The target was large ribosomal subunit protein bL12 of Legionella pneumophila subsp. pneumophila: MAVSKNEILETISNMTVMEVVELIEAMEEKFNVSAAAAAVAVAAPAAGAGAAAAEEQTEFTVVMTSFGSNKVNVIKAIRGITGLGLKEAKDLVEGAPSTVKEGVSKDEAASIKKELEEAGATVEVK

The starting binder was an antibody Fv: VH: QVQLVQSGAEVKKPGSSVKVSCKASGYTFSSYSISWVRQAPGQGLEWIGGIVLHYNYRNYNAKFQGRVTITVDKSTTTAYMELSSLRSEDTAVYFCARIGTRGRYNYMDVWGQGTTVTVSS VL: DIQMTQSPSSLSASVGDRVTITCKASQSIEKFLAWYQQKPGKAPKFLIYAASSLASGVPDRFSGSGSGTDFTLTISSLQPEDFATYFCQQQYNGKSTFGQGTKLEIK

Folding the sequences together gives this model.
Amino acid sequence: MAVSKNEILETISNMTVMEVVELIEAMEEKFNVSAAAAAVAVAAPAAGAGAAAAEEQTEFTVVMTSFGSNKVNVIKAIRGITGLGLKEAKDLVEGAPSTVKEGVSKDEAASIKKELEEAGATVEVK
Amino acid sequence: QVQLVQSGAEVKKPGSSVKVSCKASGYTFSSYSISWVRQAPGQGLEWIGGIVLHYNYRNYNAKFQGRVTITVDKSTTTAYMELSSLRSEDTAVYFCARIGTRGRYNYMDVWGQGTTVTVSS
Amino acid sequence: DIQMTQSPSSLSASVGDRVTITCKASQSIEKFLAWYQQKPGKAPKFLIYAASSLASGVPDRFSGSGSGTDFTLTISSLQPEDFATYFCQQQYNGKSTFGQGTKLEIK
Repeated sequence: MAVSKNEILETISNMTVMEVVELIEAMEEKFNVSAAAAAVAVAAPAAGAGAAAAEEQTEFTVVMTSFGSNKVNVIKAIRGITGLGLKEAKDLVEGAPSTVKEGVSKDEAASIKKELEEAGATVEVK
Repeated sequence: QVQLVQSGAEVKKPGSSVKVSCKASGYTFSSYSISWVRQAPGQGLEWIGGIVLHYNYRNYNAKFQGRVTITVDKSTTTAYMELSSLRSEDTAVYFCARIGTRGRYNYMDVWGQGTTVTVSS
Repeated sequence: DIQMTQSPSSLSASVGDRVTITCKASQSIEKFLAWYQQKPGKAPKFLIYAASSLASGVPDRFSGSGSGTDFTLTISSLQPEDFATYFCQQQYNGKSTFGQGTKLEIK
């Protein structure tokens, strides 16, 4: 018999809004889980805000999977993007698949991908 | 807010070395390059060198090659520039700067406050 | 090394004037040019990248143009706070060079 499950639900339904918020924070920290429906009156502003923030990826990695048919143009683009010298940029390009940048914003990653694709490379942003 | 905070002013004798620190905060340190630039009194800006942190790649102005070493400590998010065999003409304000990037274009988007190094007998 | 030559080295102008500062590279640097403003006792402040793209928060009275070897920085209507030294910078092929600077003085 799952009496503890039902008892938990009944206990939560009798809690104040403050107590439910504290319980959610403790559960999220300990078990990495999301808020229960019992916090409906509070959930609209707080739960929505927390869920939206948790889902947004803020750092991206740009991987060049292939340098394509125009290696020289890709090497030139990589030198600008990375600040590497000619030899180091050539090694990075010839070593594809290779990480070009990581820890960058969505807009920076898109800008880098565009530059590399225009030079002839195949690029993945993850 | 992105910040670069540099170590304090230094007075040095000719022939000695100086090591200037640059503490970064407010961004992912390993994702951006750091450059070092100096400015002698009444003079323009002179690029010393830089480091691309992700690749641990250093590039120096040939004028300083052999006398300058740029290092980083990722655990403290601090960059260092050490200049050896100091001469009176090395008297300058030394700046660190973070390199911002848009596509293939780079620029020094955030600067430290500067560190005055005075070399005198 | 790529040499950057600014002109003029100093300039006097009045509030409201249109000011043009030029920068010439010893070889083509495409659009790999940035402009910086420096006030006395302060670190340089980033103004323009890629020859013509304004940094965030820079007033639209500042503009840049050029490609290859010849570049200009224009202030369309000079304000008292624009009193500073201006530097161009190239980063073509990973090494950097600055122009010698242009000191802008208000009459």

Binder residues carry the prefix H: (heavy chain) or L: (light chain), and target residues carry none. Numbering runs sequentially along each chain. All structures and binding outcomes here were computed rather than measured.

The site combined helices, loops and a stretch of strand from T99 to V104. The first heavy-chain loop, CDR-H1, faced the acidic E59, E102 and E108. CDR-H2 laid two tyrosines against the patch around L84, CDR-H3 reached G80, S111 and E115, and the backbone of L:N93 hydrogen-bonded to R79. Each round made one substitution in the template, the best design so far.

Round 1 changed Y to D at position H:57, and the target was predicted to be held more weakly. The tyrosine had rested against L84 and E88 and hydrogen-bonded to the G85 backbone. The variant could not be placed reliably, but a short, acidic side chain would plausibly suit neither leucine nor glutamate. Tyrosine stayed.

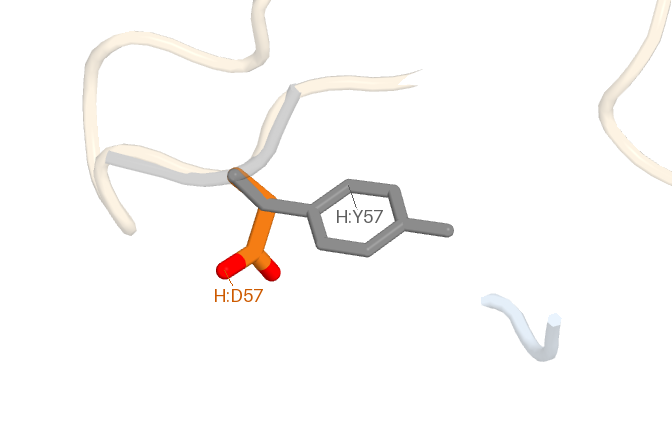
Y to D at H:57, with the old binder laid onto the new pose, the old side chain gray and the new orange; target residues, blue elsewhere, are too distant to be drawn. Throughout, dashed lines are the polar contacts of just the one model drawn; the text follows the consensus of the predictions, so the two can differ.

Under R to Y at position H:102, in round 2, predicted binding improved. This CDR-H3 arginine had only grazed D107 and S111, whereas tyrosine packed against S111. The ring probably covered the helix surface better than the flexible arginine. This variant became the template.

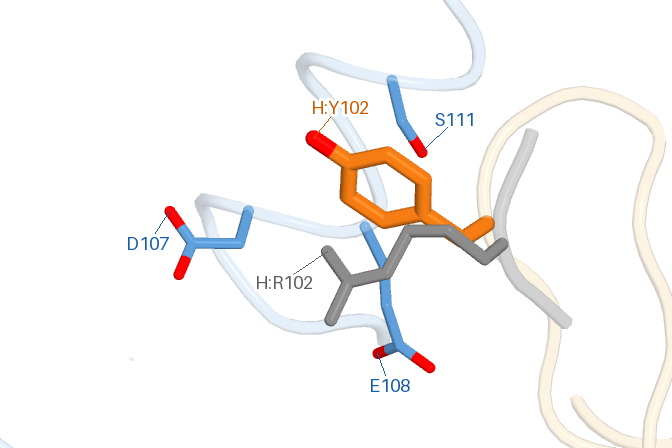
R to Y at H:102, with target D107, E108 and S111.

Round 3 tried Y to N at position H:102; binding dropped slightly, per the model. Packing against S111 gave way to a hydrogen bond, and H:T101 gained another with E108. These polar contacts apparently did not quite make up for the ring, which was retained.

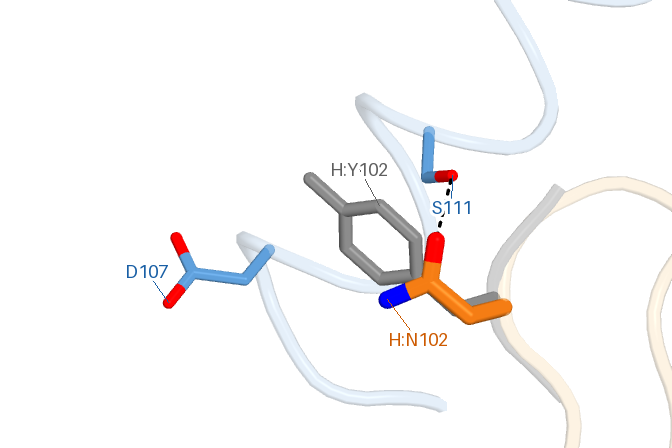
Y to N at H:102, with target D107 and S111.

With G to N introduced at position H:103 in round 4, computed affinity fell sharply. The glycine backbone had hydrogen-bonded to S111. No trustworthy structure emerged for the variant, but so close an approach may have left no room for a side chain. The template kept glycine.

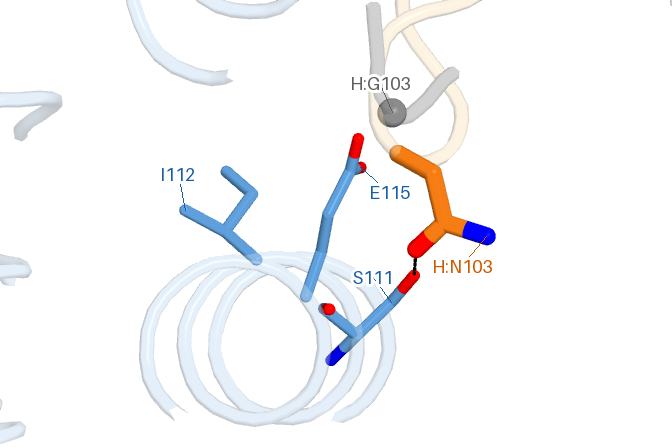
G to N at H:103, with target S111, I112 and E115.

Round 5 changed T to H at position H:101, and the target was predicted to be held about as tightly. Threonine had lain at the fringe of I81, K101 and E108. Histidine packed against K101 and hydrogen-bonded to it and to the I81 backbone. The cost of stripping water from these polar groups may have cancelled the gain, and the template stood.

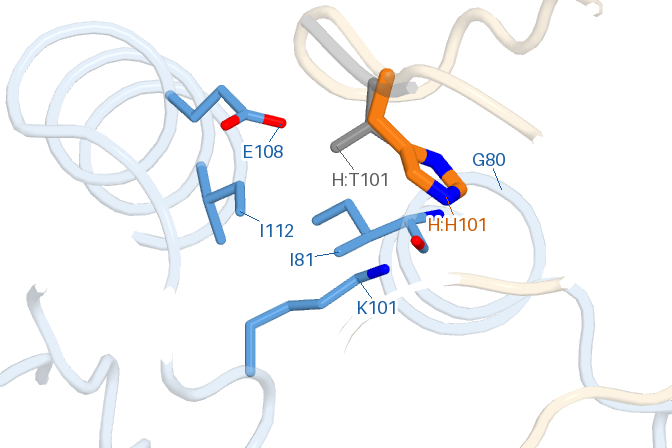
T to H at H:101, with target residues including I81, K101 and E108.

Under S to G at position H:31, in round 6, modelled binding improved greatly. Serine had hydrogen-bonded to the E102 backbone and packed against G103, while glycine made little contact. Elsewhere, H:S30 gained a hydrogen bond to E102, and H:T101 packed against I81 and bonded to K101, although H:V52 left G83. Removing the side chain seemingly let the surrounding loops settle more favorably. The substitution was carried forward.

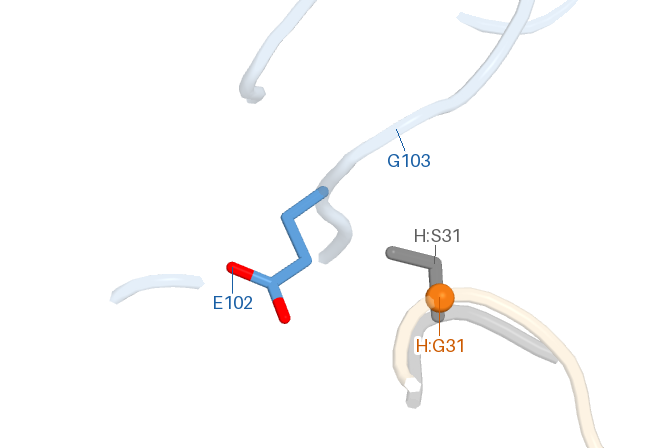
S to G at H:31, with target E102 and G103.

Round 7 tried T to Y at position H:28; predicted binding probably dropped. Threonine had hydrogen-bonded to E59 and touched G103. Tyrosine spread across E59, E102 and G103 and bonded to E102, but H:S30 lost its own bond there, and CDR-H2 lost packing at L84 and G85. The bulky ring may have disturbed the wider fit, and it was not adopted.

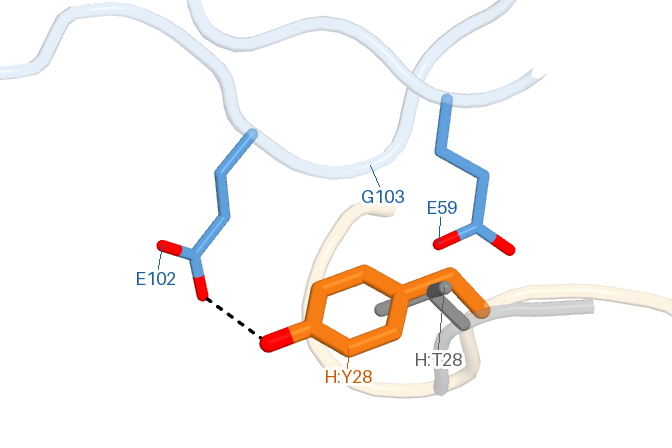
T to Y at H:28, with target E59, E102 and G103.

With S to R introduced at position H:30 in round 8, computed affinity held roughly steady. A hydrogen bond to E102 became a salt bridge with added packing. Among other shifts, H:V52, H:Y57 and H:T101 lost packing against L84, G85 and I81, respectively. Gains and losses appeared to balance, and serine remained.

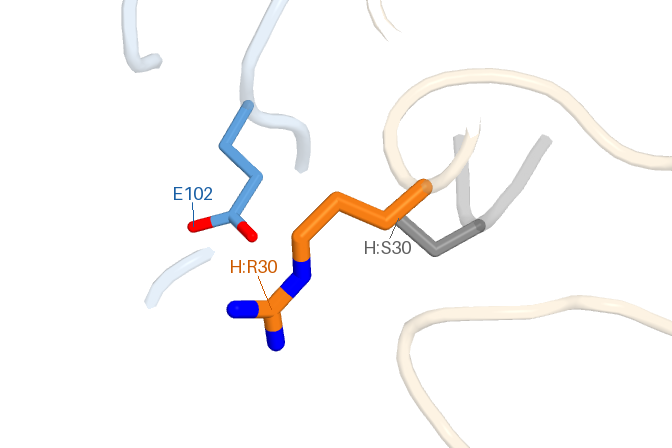
S to R at H:30, with target E102.

Round 9 changed T to S at position H:101, and the target was predicted to be held far more weakly. In this template, threonine packed against I81 and I112 and hydrogen-bonded to K101; serine merely brushed K101 and E108. Since both carry a hydroxyl, threonine's extra methyl group likely supplied the nonpolar contact and helped orient the bond. Threonine was kept.

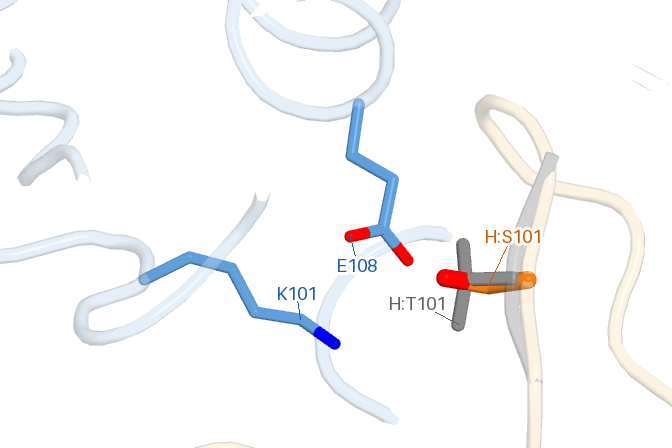
T to S at H:101, with the old binder laid onto the new pose beside target K101 and E108.

Under T to K at position H:28, in round 10, modelled binding improved slightly. Lysine gave up the hydrogen bond to E59, kept contact with G103, and lay along E102 to form a salt bridge. Unlike tyrosine, it spared the bond from H:S30, suggesting that a slender, positive side chain suited this acidic patch. It entered the template.

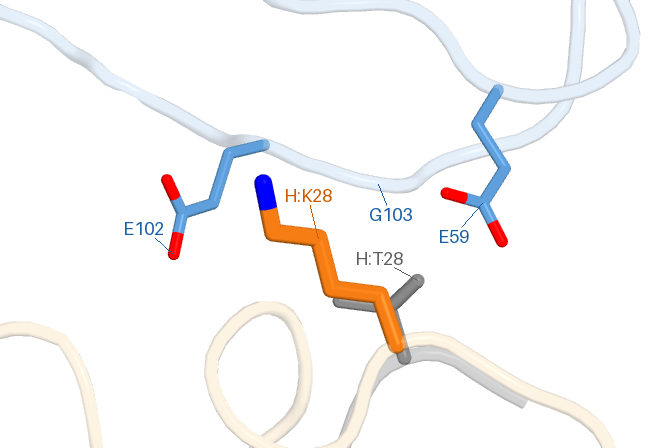
T to K at H:28, with target E59, E102 and G103.

Round 11 tried H to L at position H:54; binding rose, per the model. This CDR-H2 histidine had contacted T99 and E102, hydrogen-bonding to the latter. Leucine packed against K101 and E102, and H:Y57 regained packing against G85 that it had lost in round 10. Charged residues have nonpolar stems, and leucine plausibly made use of them. It too was carried forward.

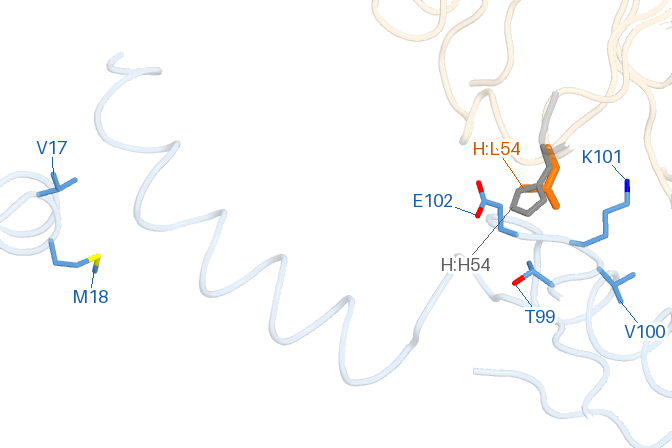
H to L at H:54, with target residues including T99, V100, K101 and E102.

With G to R introduced at position H:31 in round 12, predicted affinity fell steeply. Where glycine had scarcely met the target, arginine formed salt bridges with E59 and E102. However, H:K28 traded its packing at E102 and G103 for a salt bridge with E59, and H:S30 lost its bond to E102. Crowding of these neighbors apparently outweighed the matching charges, so glycine stayed.

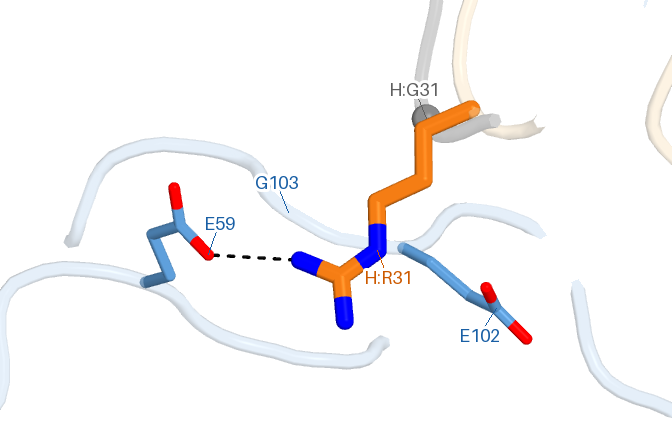
G to R at H:31, with target E59, E102 and G103.

Round 13 changed Y to V at position H:57, and the target was expected to be held more weakly. Valine still touched L84 and E88 but lost both the packing and the backbone hydrogen bond at G85. Nonpolar character alone seemed insufficient without tyrosine's reach and hydroxyl, and the template was unchanged.

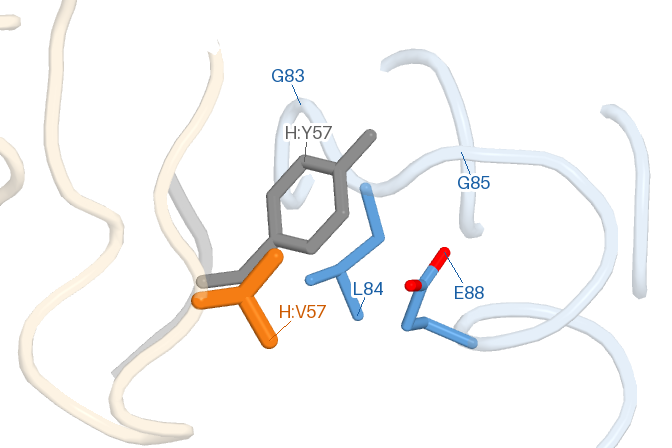
Y to V at H:57, with target G83, L84, G85 and E88.

Under S to Q at position H:33, in round 14, computed binding was impaired. This CDR-H1 serine had hardly reached T82, whereas glutamine hydrogen-bonded to its backbone. Although H:K28 and H:V52 gained contacts, H:Y57 lost packing against G85 and H:T101 against I81, which may have mattered more. Serine was retained.

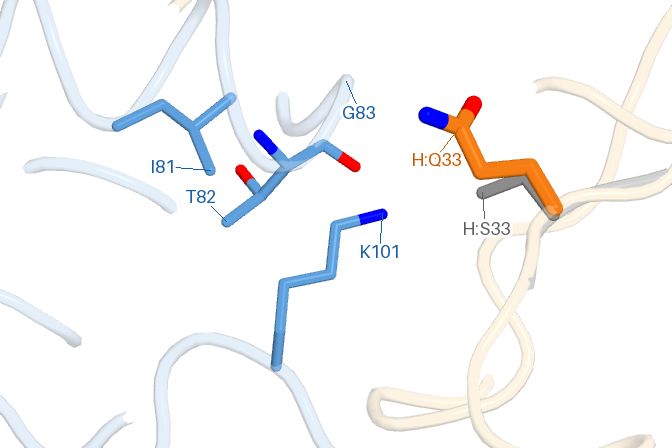
S to Q at H:33, with target I81, T82, G83 and K101.

The best design was therefore the template from round 11, carrying H:K28, H:G31, H:L54 and H:Y102. Its interface was modelled with confidence, and it was predicted to bind far better than the start.

Its sequence was: VH: QVQLVQSGAEVKKPGSSVKVSCKASGYKFSGYSISWVRQAPGQGLEWIGGIVLLYNYRNYNAKFQGRVTITVDKSTTTAYMELSSLRSEDTAVYFCARIGTYGRYNYMDVWGQGTTVTVSS VL: DIQMTQSPSSLSASVGDRVTITCKASQSIEKFLAWYQQKPGKAPKFLIYAASSLASGVPDRFSGSGSGTDFTLTISSLQPEDFATYFCQQQYNGKSTFGQGTKLEIK

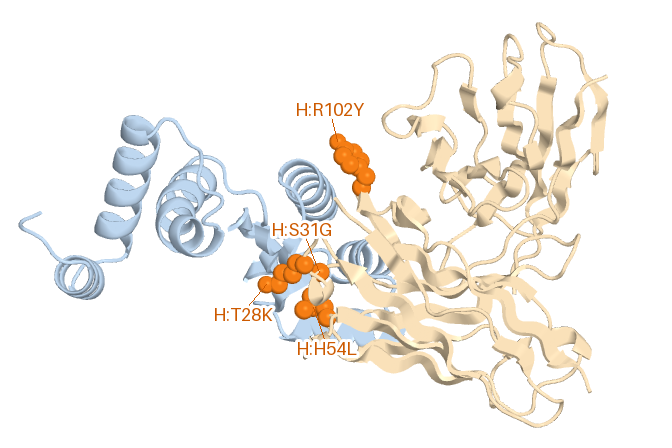
The whole final complex, with the target pale blue, the binder pale orange and the side chains that differ from the start as orange spheres.

Against this target, the predictions favored an interface carried by the three heavy-chain loops. In CDR-H3, they preferred threonine at H:101 against I81, I112 and K101, with histidine comparable in an earlier template, and tyrosine at H:102 and glycine at H:103 against S111. In CDR-H2, they preferred leucine at H:54 along the strand and tyrosine at H:57 over L84 and G85. In CDR-H1, they strongly favored glycine at H:31, along with a small serine at H:33 and, slightly, lysine at H:28 beside E102. H:Y32, H:Y55, H:N106 and the salt bridge from H:R104 to E115 also featured in the interface but were never varied.

The predictions argued against side chains at H:31 or H:103, shorter residues at H:57, loss of the methyl group at H:101 and, probably, a bulky ring at H:28. They generally did not reward a new hydrogen bond or salt bridge that came at the expense of neighboring packing.